# Binding a PTS Subunit IIB Surface of Lysines and Aromatic Rings

How does a small protein cover exposed aromatic rings when lysines lie all around them? Burying nonpolar surface is generally favorable, but stripping water from a charge is costly unless a partner replaces it. Our target, PTS mannose/fructose/sorbose transporter subunit IIB from Bacillota, poses this problem to a 78-residue minibinder. Every structure and binding outcome here comes from computation, not experiment.

Target sequence: MIIHYRVDERVIHGQTTTKLTKETTIHGIIVVDDKIAADPFMKQLYKTTLPESIKVYCFDTEKALKKLPEADASQKNYLVIFKYPTTVAALIERGYRLSSQLNIGPQSVREGSAYIMPMIGLLPEEIQALDIIEQAGTKIILNPQFMTPNYTWKEARTKANLK

Starting binder: GYENYVYDIYEFKYEGKKYAVLEAYEKDDPFPDPDIHAIFRKDGDKYNLVIDIASGNYSEDEVKFAKKLLKEYYKKYK

In silico complex, binder last:
Amino acid sequence: MIIHYRVDERVIHGQTTTKLTKETTIHGIIVVDDKIAADPFMKQLYKTTLPESIKVYCFDTEKALKKLPEADASQKNYLVIFKYPTTVAALIERGYRLSSQLNIGPQSVREGSAYIMPMIGLLPEEIQALDIIEQAGTKIILNPQFMTPNYTWKEARTKANLK
Amino acid sequence: GYENYVYDIYEFKYEGKKYAVLEAYEKDDPFPDPDIHAIFRKDGDKYNLVIDIASGNYSEDEVKFAKKLLKEYYKKYK
């Protein structure tokens, strides 16, 4: 069962794993990113960051389309982590539907980013990606620090005065 | 141990020399996502270690060279 979907620019780091793994026994973490999937050194780094009992899987978008439905149907618990919201929108456009809400973690302000809230800056294509994801029926929660308050995408979009 | 792993070797050429990638995955993994454990140079019938990726003990220069080799590996097999 996929128990969490998260977008996080750092993907796997100590705070993420500590907070997410304390609440539920996790068998594996599935990272979905085309560049990460092609880099065995990144996969090795993630494995050294995590307890040996937690499996790490790094899928490109093609493999994710096949394997995420299998993870949804599994008796084992998985976290699914994306680096960017555009990857999630791409999966949805190819027919994947998330089985639960999408959590938005930190996304640093970059050149051309709109400021959304502390720790979250989004490029125009990332804003469009969140709109596509929401329009497909996925609830989006912005929770960069795993703390209150949390905002829905609708609330955050309105507060940031996005058109 | 190694008894829980399946190992596969994939040979390719780069700049006129022969290389091999050693892949491994856990035997009973429901999502087999093979790890690249090591790269060897093949000198005749012998494999000489270029990099041990699974150990995590390598230099920046070894990583840089391995990434060049992996481009040819991915082009041929992936």

Each mutant is compared with the reference, the best design so far. Changes are always in the binder.

## 1. Phe31Asp + Ala54Leu + Leu70Val

Loop residue Phe31 sits in a pocket of target Tyr57, Phe59, Lys67, Glu70, Ala71 and Tyr78. Ala54's backbone hydrogen-bonds to target Gln44, and helical Leu70 rests on target Pro40. The changes loosen the predicted grip.

Asp31 pairs with target Lys63 and still meets Lys67, but leaves the rings. Leu54 loses the hydrogen bond, while Val70 keeps its contact. A salt bridge may be poor compensation for aromatic packing.

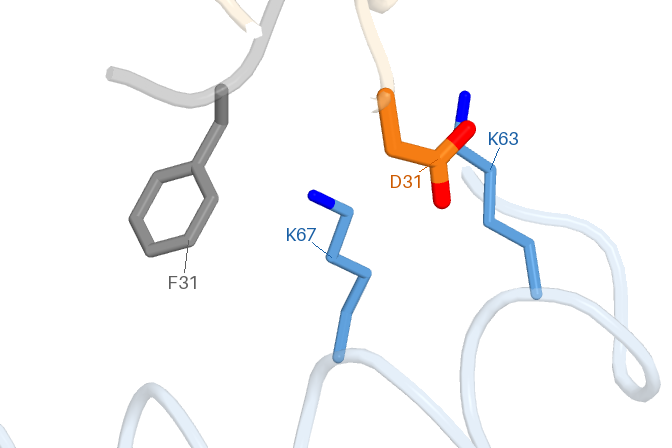
Phe31Asp near target Lys63 and Lys67, with the old binder overlaid on the new pose, the old side chain gray, the new orange and target residues blue. Dashes in these pictures mark polar contacts in a single prediction; the discussion ignores those that don't recur across predictions.

## 2. Tyr58Thr + Leu70Val + Tyr74Arg

Loop residue Tyr58 touches target Phe41, while helical Leu70 and Tyr74 meet target Pro40 and Ala38. The predicted call is reduced binding.

Val70 and Arg74 keep those contacts, but Thr58 hardly reaches the ring, and binder Ile36 leaves target Pro40. Thinner nonpolar cover is a plausible cause.

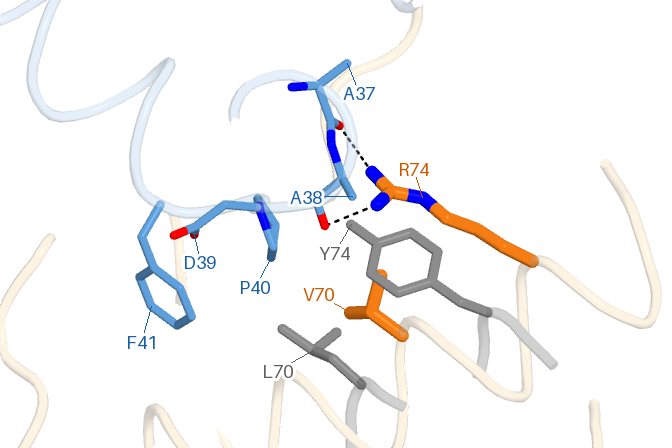
Tyr74Arg and Leu70Val beside target Ala38, Pro40 and Phe41.

## 3. Glu26Arg + Ala54Glu + Tyr74Ile

Strand residue Glu26 pairs with target Lys55, Ala54 bonds to target Gln44, and Tyr74 to target Ala38's backbone. The computed verdict is weaker binding.

Glu54 preserves the backbone bond, but Arg26 brings positive charge beside the lysine and Ile74 loses steady contact. Either could contribute.

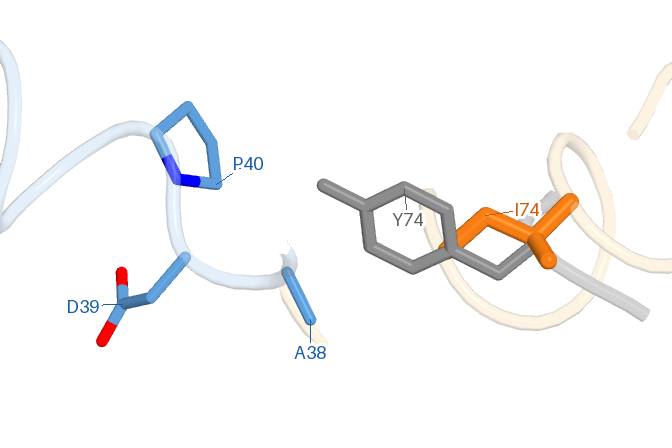
Tyr74Ile near target Ala38, Asp39 and Pro40.

## 4. Phe31Tyr + Asp33Asn + Tyr74Phe

Phe31 fills the pocket, Tyr74 meets target Ala38, and loop residue Asp33 bridges target Lys43 and Lys63. With these changes, predicted affinity slips.

Tyr31 stays seated and adds a hydrogen bond to target Ala71's backbone. Neutral Asn33 forfeits both salt bridges and Phe74 lacks the bonding hydroxyl, losses that probably outweigh the addition.

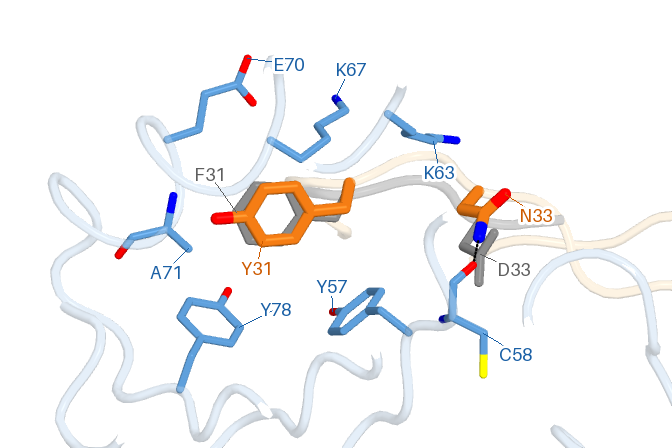
Phe31Tyr and Asp33Asn among target Tyr57, Lys63, Ala71 and Tyr78.

## 5. Asp29Thr + Ile51Trp

Loop residue Asp29 hydrogen-bonds to target Tyr57, and strand residue Ile51 lies against target Phe41. Once both change, the modelled interaction is severely undermined.

No reliable complex emerges. Tryptophan may crowd the side chains around the target ring, but its effect is not isolated.

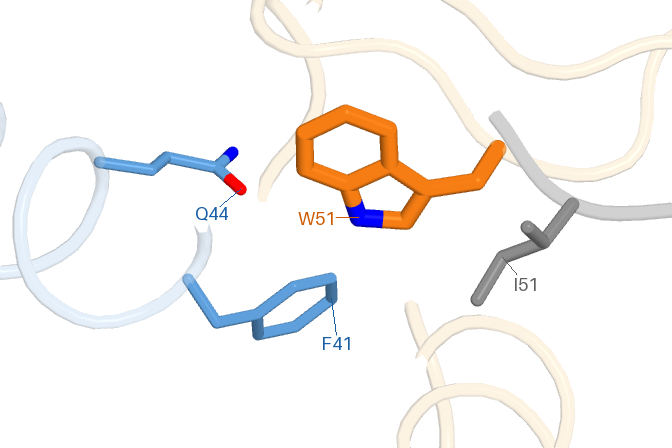
Ile51Trp near target Phe41 and Gln44.

## 6. Glu26Gln + Lys67Arg

Glu26 pairs with target Lys55, while the binder's helical Lys67 pairs with target Asp39 and touches Phe41. The predicted grip stays about the same, and the reference stands.

Arg67, also long and positive, performs both of lysine's jobs. Gln26 gives up the salt bridge, suggesting that this pair is dispensable.

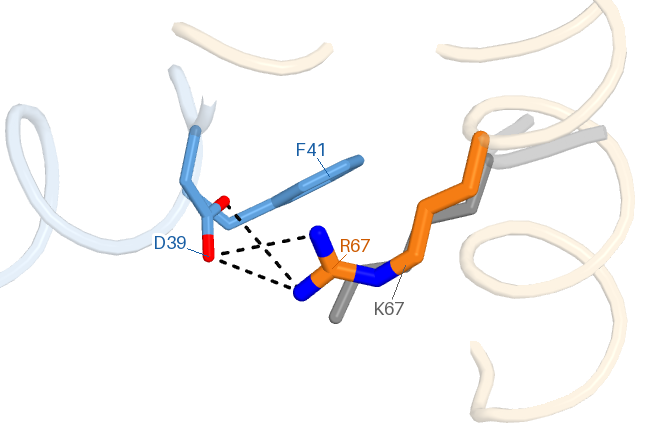
Lys67Arg beside target Asp39 and Phe41.

## 7. Phe31Tyr + Ile53Asn + Lys78Phe

Phe31 occupies the pocket, loop residue Ile53 touches target Phe41, and terminal Lys78 has no steady partner. The prediction is sharply reduced binding.

The binder cannot be placed with confidence. Since Tyr31 fits in mutant 4, suspicion falls on polar Asn53 in a nonpolar cluster, though Phe78 may contribute.

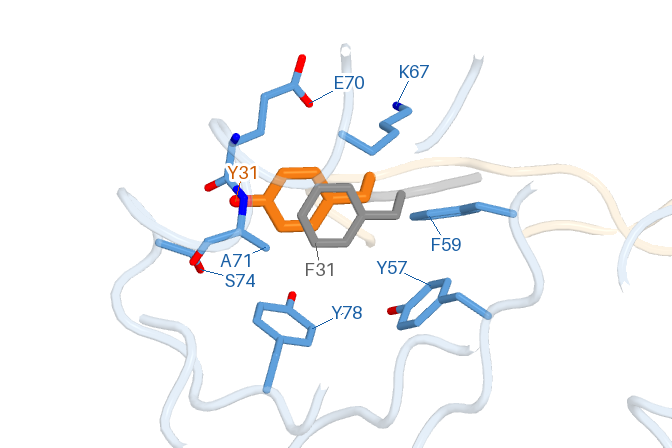
Phe31Tyr among target Tyr57, Phe59 and Tyr78.

## 8. Glu26Gly + Asp29Asn + Phe31Arg

The two acids contact target Lys55 and Tyr57, and Phe31 fills the pocket. The computed verdict is much weaker binding.

No dependable arrangement is found. Removing two negative charges and trading a ring for a positive one probably suits this lysine-rich surface poorly.

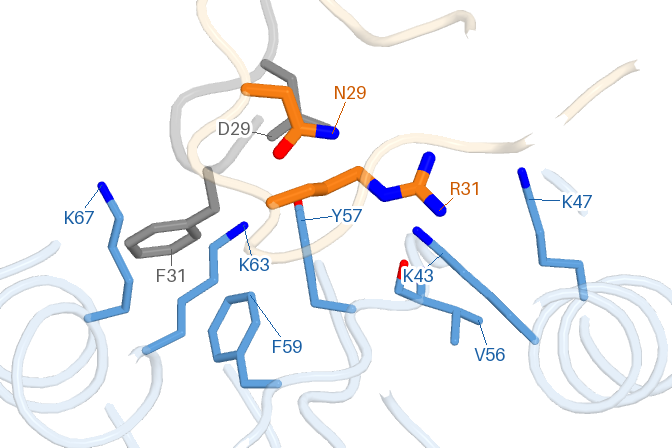
Phe31Arg and Asp29Asn, overlaid on the earlier pose, near target Tyr57, Phe59, Lys63 and Lys67.

## 9. Tyr58Phe + Val63Trp

Tyr58 and helical Val63 both touch target Phe41. With these changes, expected affinity falls steeply.

The binding geometry becomes uncertain. Tyr58Phe removes only a hydroxyl, so tryptophan's bulk is the likelier problem.

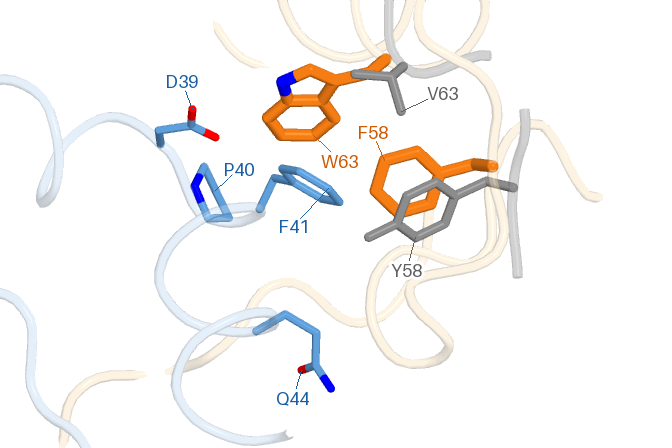
Val63Trp and Tyr58Phe near target Pro40, Phe41 and Gln44.

## 10. Tyr10Lys + Pro30Glu

Strand residue Tyr10 has no steady target contact, and loop residue Pro30 only grazes target Tyr57, Lys76 and Tyr78. Once both change, the predicted interaction is strengthened, making this the new reference.

Glu30 hydrogen-bonds to target Ser74 and Tyr78 and leans on that ring. Its reach and carboxylate probably explain the gain, since Lys10 remains unengaged.

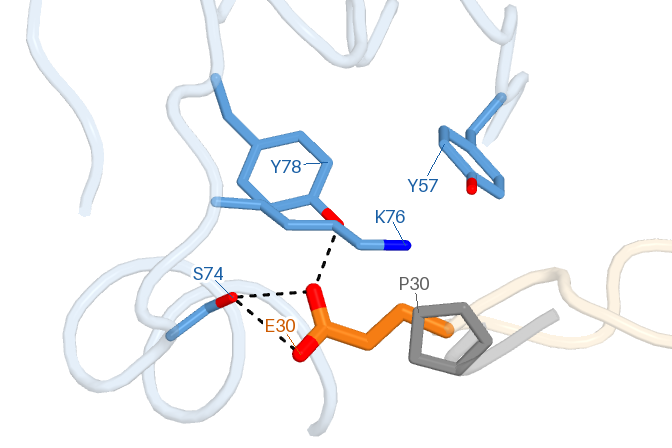
Pro30Glu near target Tyr57, Ser74, Lys76 and Tyr78.

## 11. Asp29Gly + Ile36Val + Asn48Val

Asp29 bonds to target Tyr57. On the strands, Ile36 touches target Pro40 and Asn48 has no steady partner. The predicted grip tightens, and all three changes carry forward.

Gly29 loses the bond, but Glu30's backbone now makes one to the same tyrosine, and Val36 keeps its contact. The loop may be adjusting, or valine may favor the strands; we cannot assign credit.

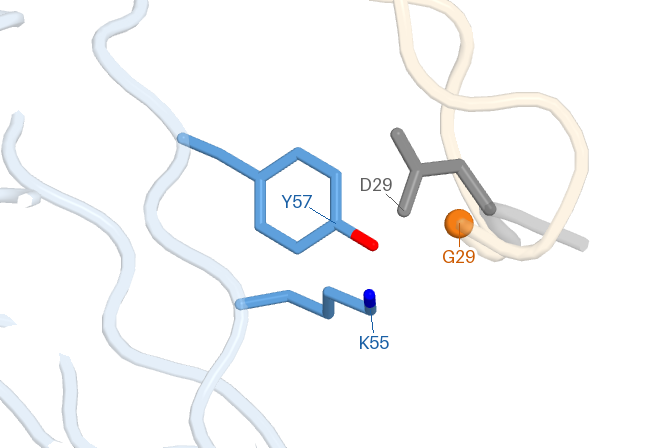
Asp29Gly beside target Lys55 and Tyr57.

## 12. Val21Thr + Gly29Asp

Strand residue Val21 has no steady target contact, and Gly29 only brushes target Tyr57. The predicted call is reduced binding.

Asp29 regains its hydrogen bond, while Glu30's backbone bond and binder Asp28's salt bridge to target Lys55 disappear. That exchange may matter, or polar Thr21 may disturb the fold.

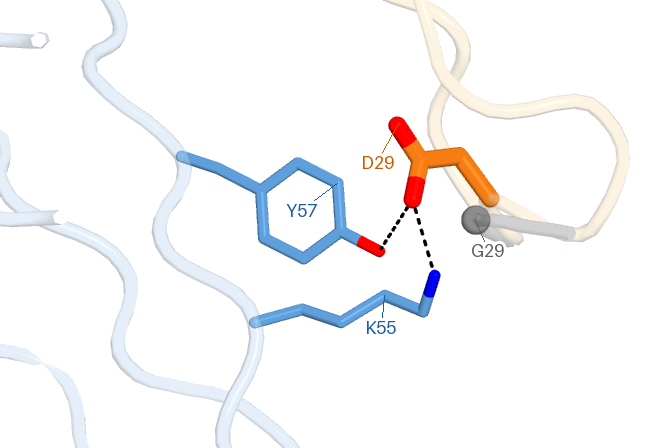
Gly29Asp beside target Lys55 and Tyr57.

## 13. Glu30Pro + Val36Ile + Tyr74Phe

Glu30 bonds to target Tyr57, Ser74 and Tyr78, Val36 touches target Pro40, and Tyr74 bonds to target Ala38. The computed verdict is greatly reduced binding.

All three replacements touch the target, but none hydrogen-bonds to it. Proline lacks both a carboxylate and a backbone NH, making it the leading suspect.

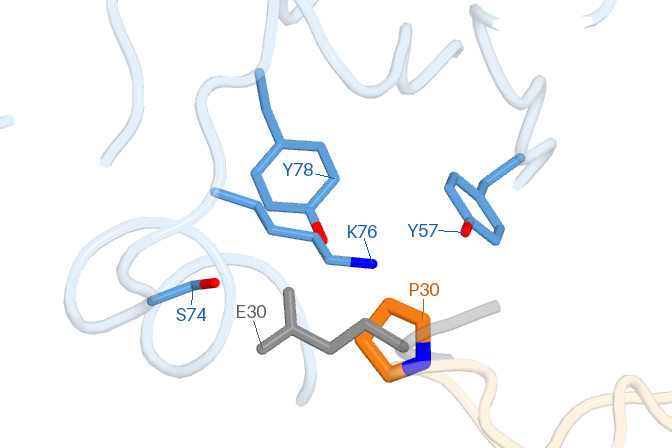
Glu30Pro near target Tyr57, Ser74 and Tyr78.

## 14. Phe31His + Ala54Ser + Tyr77Phe

Phe31 fills the pocket, Ala54 bonds to target Gln44, and helical Tyr77 has no steady partner. Here predicted affinity drops sharply.

The changed positions keep their contacts, which leaves the drop largely unexplained. Histidine may be too polar for the pocket, and its loop neighbors lose bonds to target Lys55, Tyr57 and Lys63.

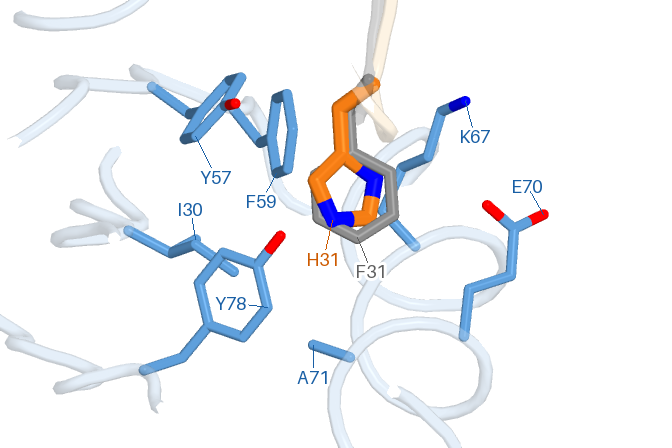
Phe31His among target Ile30, Tyr57, Phe59 and Tyr78.

## 15. Glu30Lys + Val36Pro

Glu30 bonds to target Tyr57, Ser74 and Tyr78, and Val36 rests on target Pro40. Once both change, the modelled interaction is badly undermined.

No convincing complex remains. Lys30 may repel nearby target Lys76, and proline may disrupt its strand.

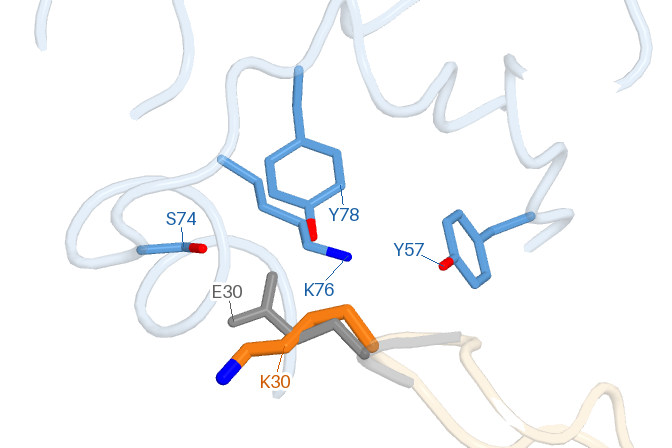
Glu30Lys near target Ser74, Lys76 and Tyr78.

## 16. Asp33Lys + Ala66Met

Asp33 pairs with target Lys63 and bonds to target Cys58's backbone, while helical Ala66 touches target Phe41. The predicted grip loosens greatly.

The binder's placement is unresolved. Charge reversal among lysines and crowding by methionine are both plausible causes.

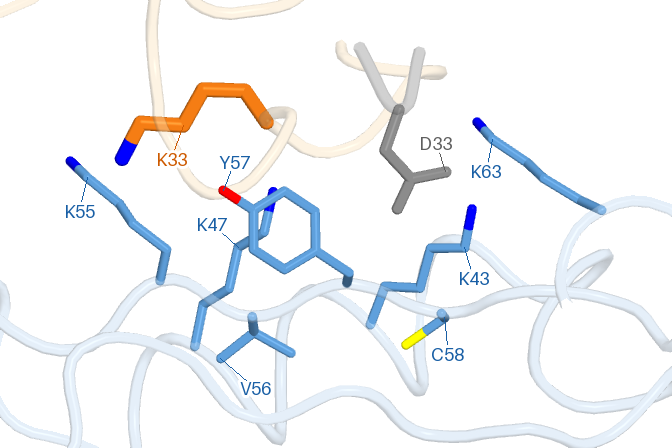
Asp33Lys, overlaid on the earlier pose, near target Lys43, Cys58 and Lys63.

## 17. Gly29Asp + Pro32Lys + His37Trp

Gly29 grazes target Tyr57, Pro32's loop backbone bonds to target Lys63, and strand residue His37 has no steady partner. The predicted call is enhanced binding, so this becomes the reference.

Neither Lys32 nor Trp37 steadily touches the target. Asp29 bonds to the tyrosine again, and Phe31 gains packing against target Ile30 and a backbone bond to target Lys67, although other hydrogen bonds are lost. Removing proline may let the ring settle better. Gly29Asp also appears in the less favorable mutant 12, so its companions probably matter.

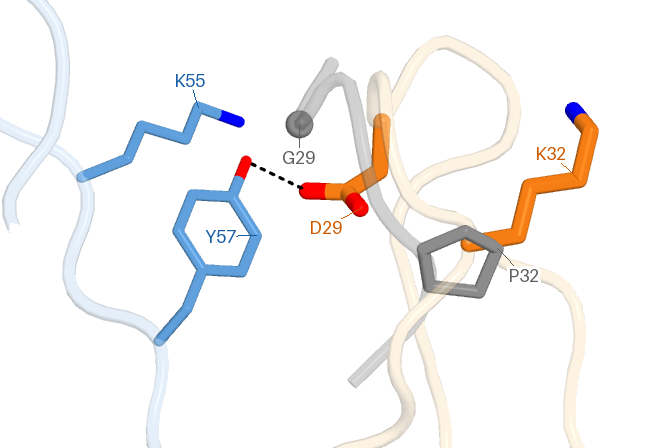
Gly29Asp and Pro32Lys with target Lys55 and Tyr57.

## 18. Asp35Tyr + Tyr58Phe

Strand residue Asp35 bridges target Lys43 and Lys47, and Tyr58 touches target Phe41. The computed verdict is reduced binding.

Phe58 keeps the ring contact and adds target Gln44. Tyr35 leans on target Lys43 but forms neither salt bridge, and Asp33 loses its own bridge to that lysine. Lost charge pairing is the likely cost.

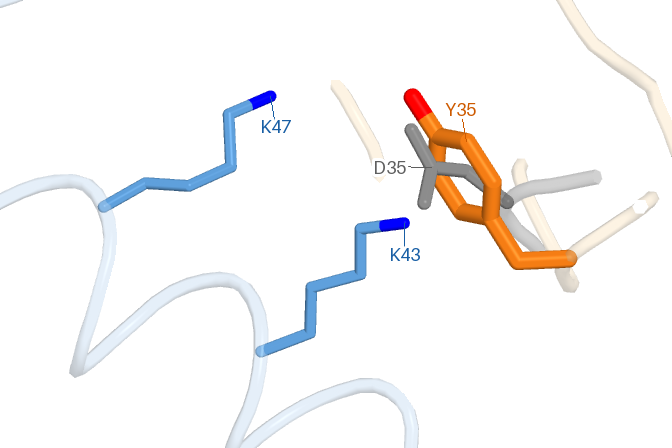
Asp35Tyr beside target Lys43 and Lys47.

## What this target wants from a binder

The best design is mutant 17, predicted to bind far better than the start. Its net changes are Tyr10Lys + Pro30Glu + Pro32Lys + Ile36Val + His37Trp + Asn48Val.

Final binder: GYENYVYDIKEFKYEGKKYAVLEAYEKDDEFKDPDVWAIFRKDGDKYVLVIDIASGNYSEDEVKFAKKLLKEYYKKYK

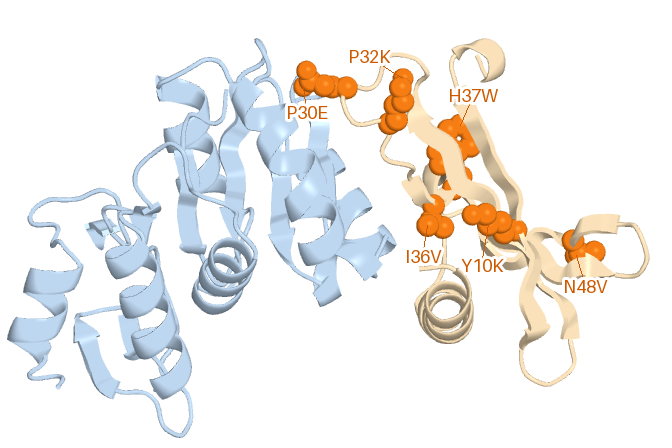
The final complex, with the target pale blue, the binder pale orange and side chains that differ from the start as orange spheres.

The predictions favor a nonpolar ring within an acidic stretch of the binder. Phe31 fills the aromatic pocket, Glu30 hydrogen-bonds to target Ser74 and Tyr78, and Asp33 and Asp35 answer target Lys43, Lys47 and Lys63.

They also favor a snug nonpolar cradle for target Pro40 and Phe41, built from binder Val36, Ile51, Ile53, Tyr58, Val63, Ala66 and Leu70. At its edge, Tyr74 covers target Ala38, and either lysine or arginine at binder position 67 pairs with target Asp39.

The disfavored designs put positive charge at binder positions 26, 30, 31 or 33, remove the acids at 33 or 35, enlarge 51, 63 or 66, or place small polar residues at 53 or 58. Charge seems to matter locally, since the best design carries Lys32 in that same acidic stretch. Because every mutant combines changes, each of these preferences remains an inference.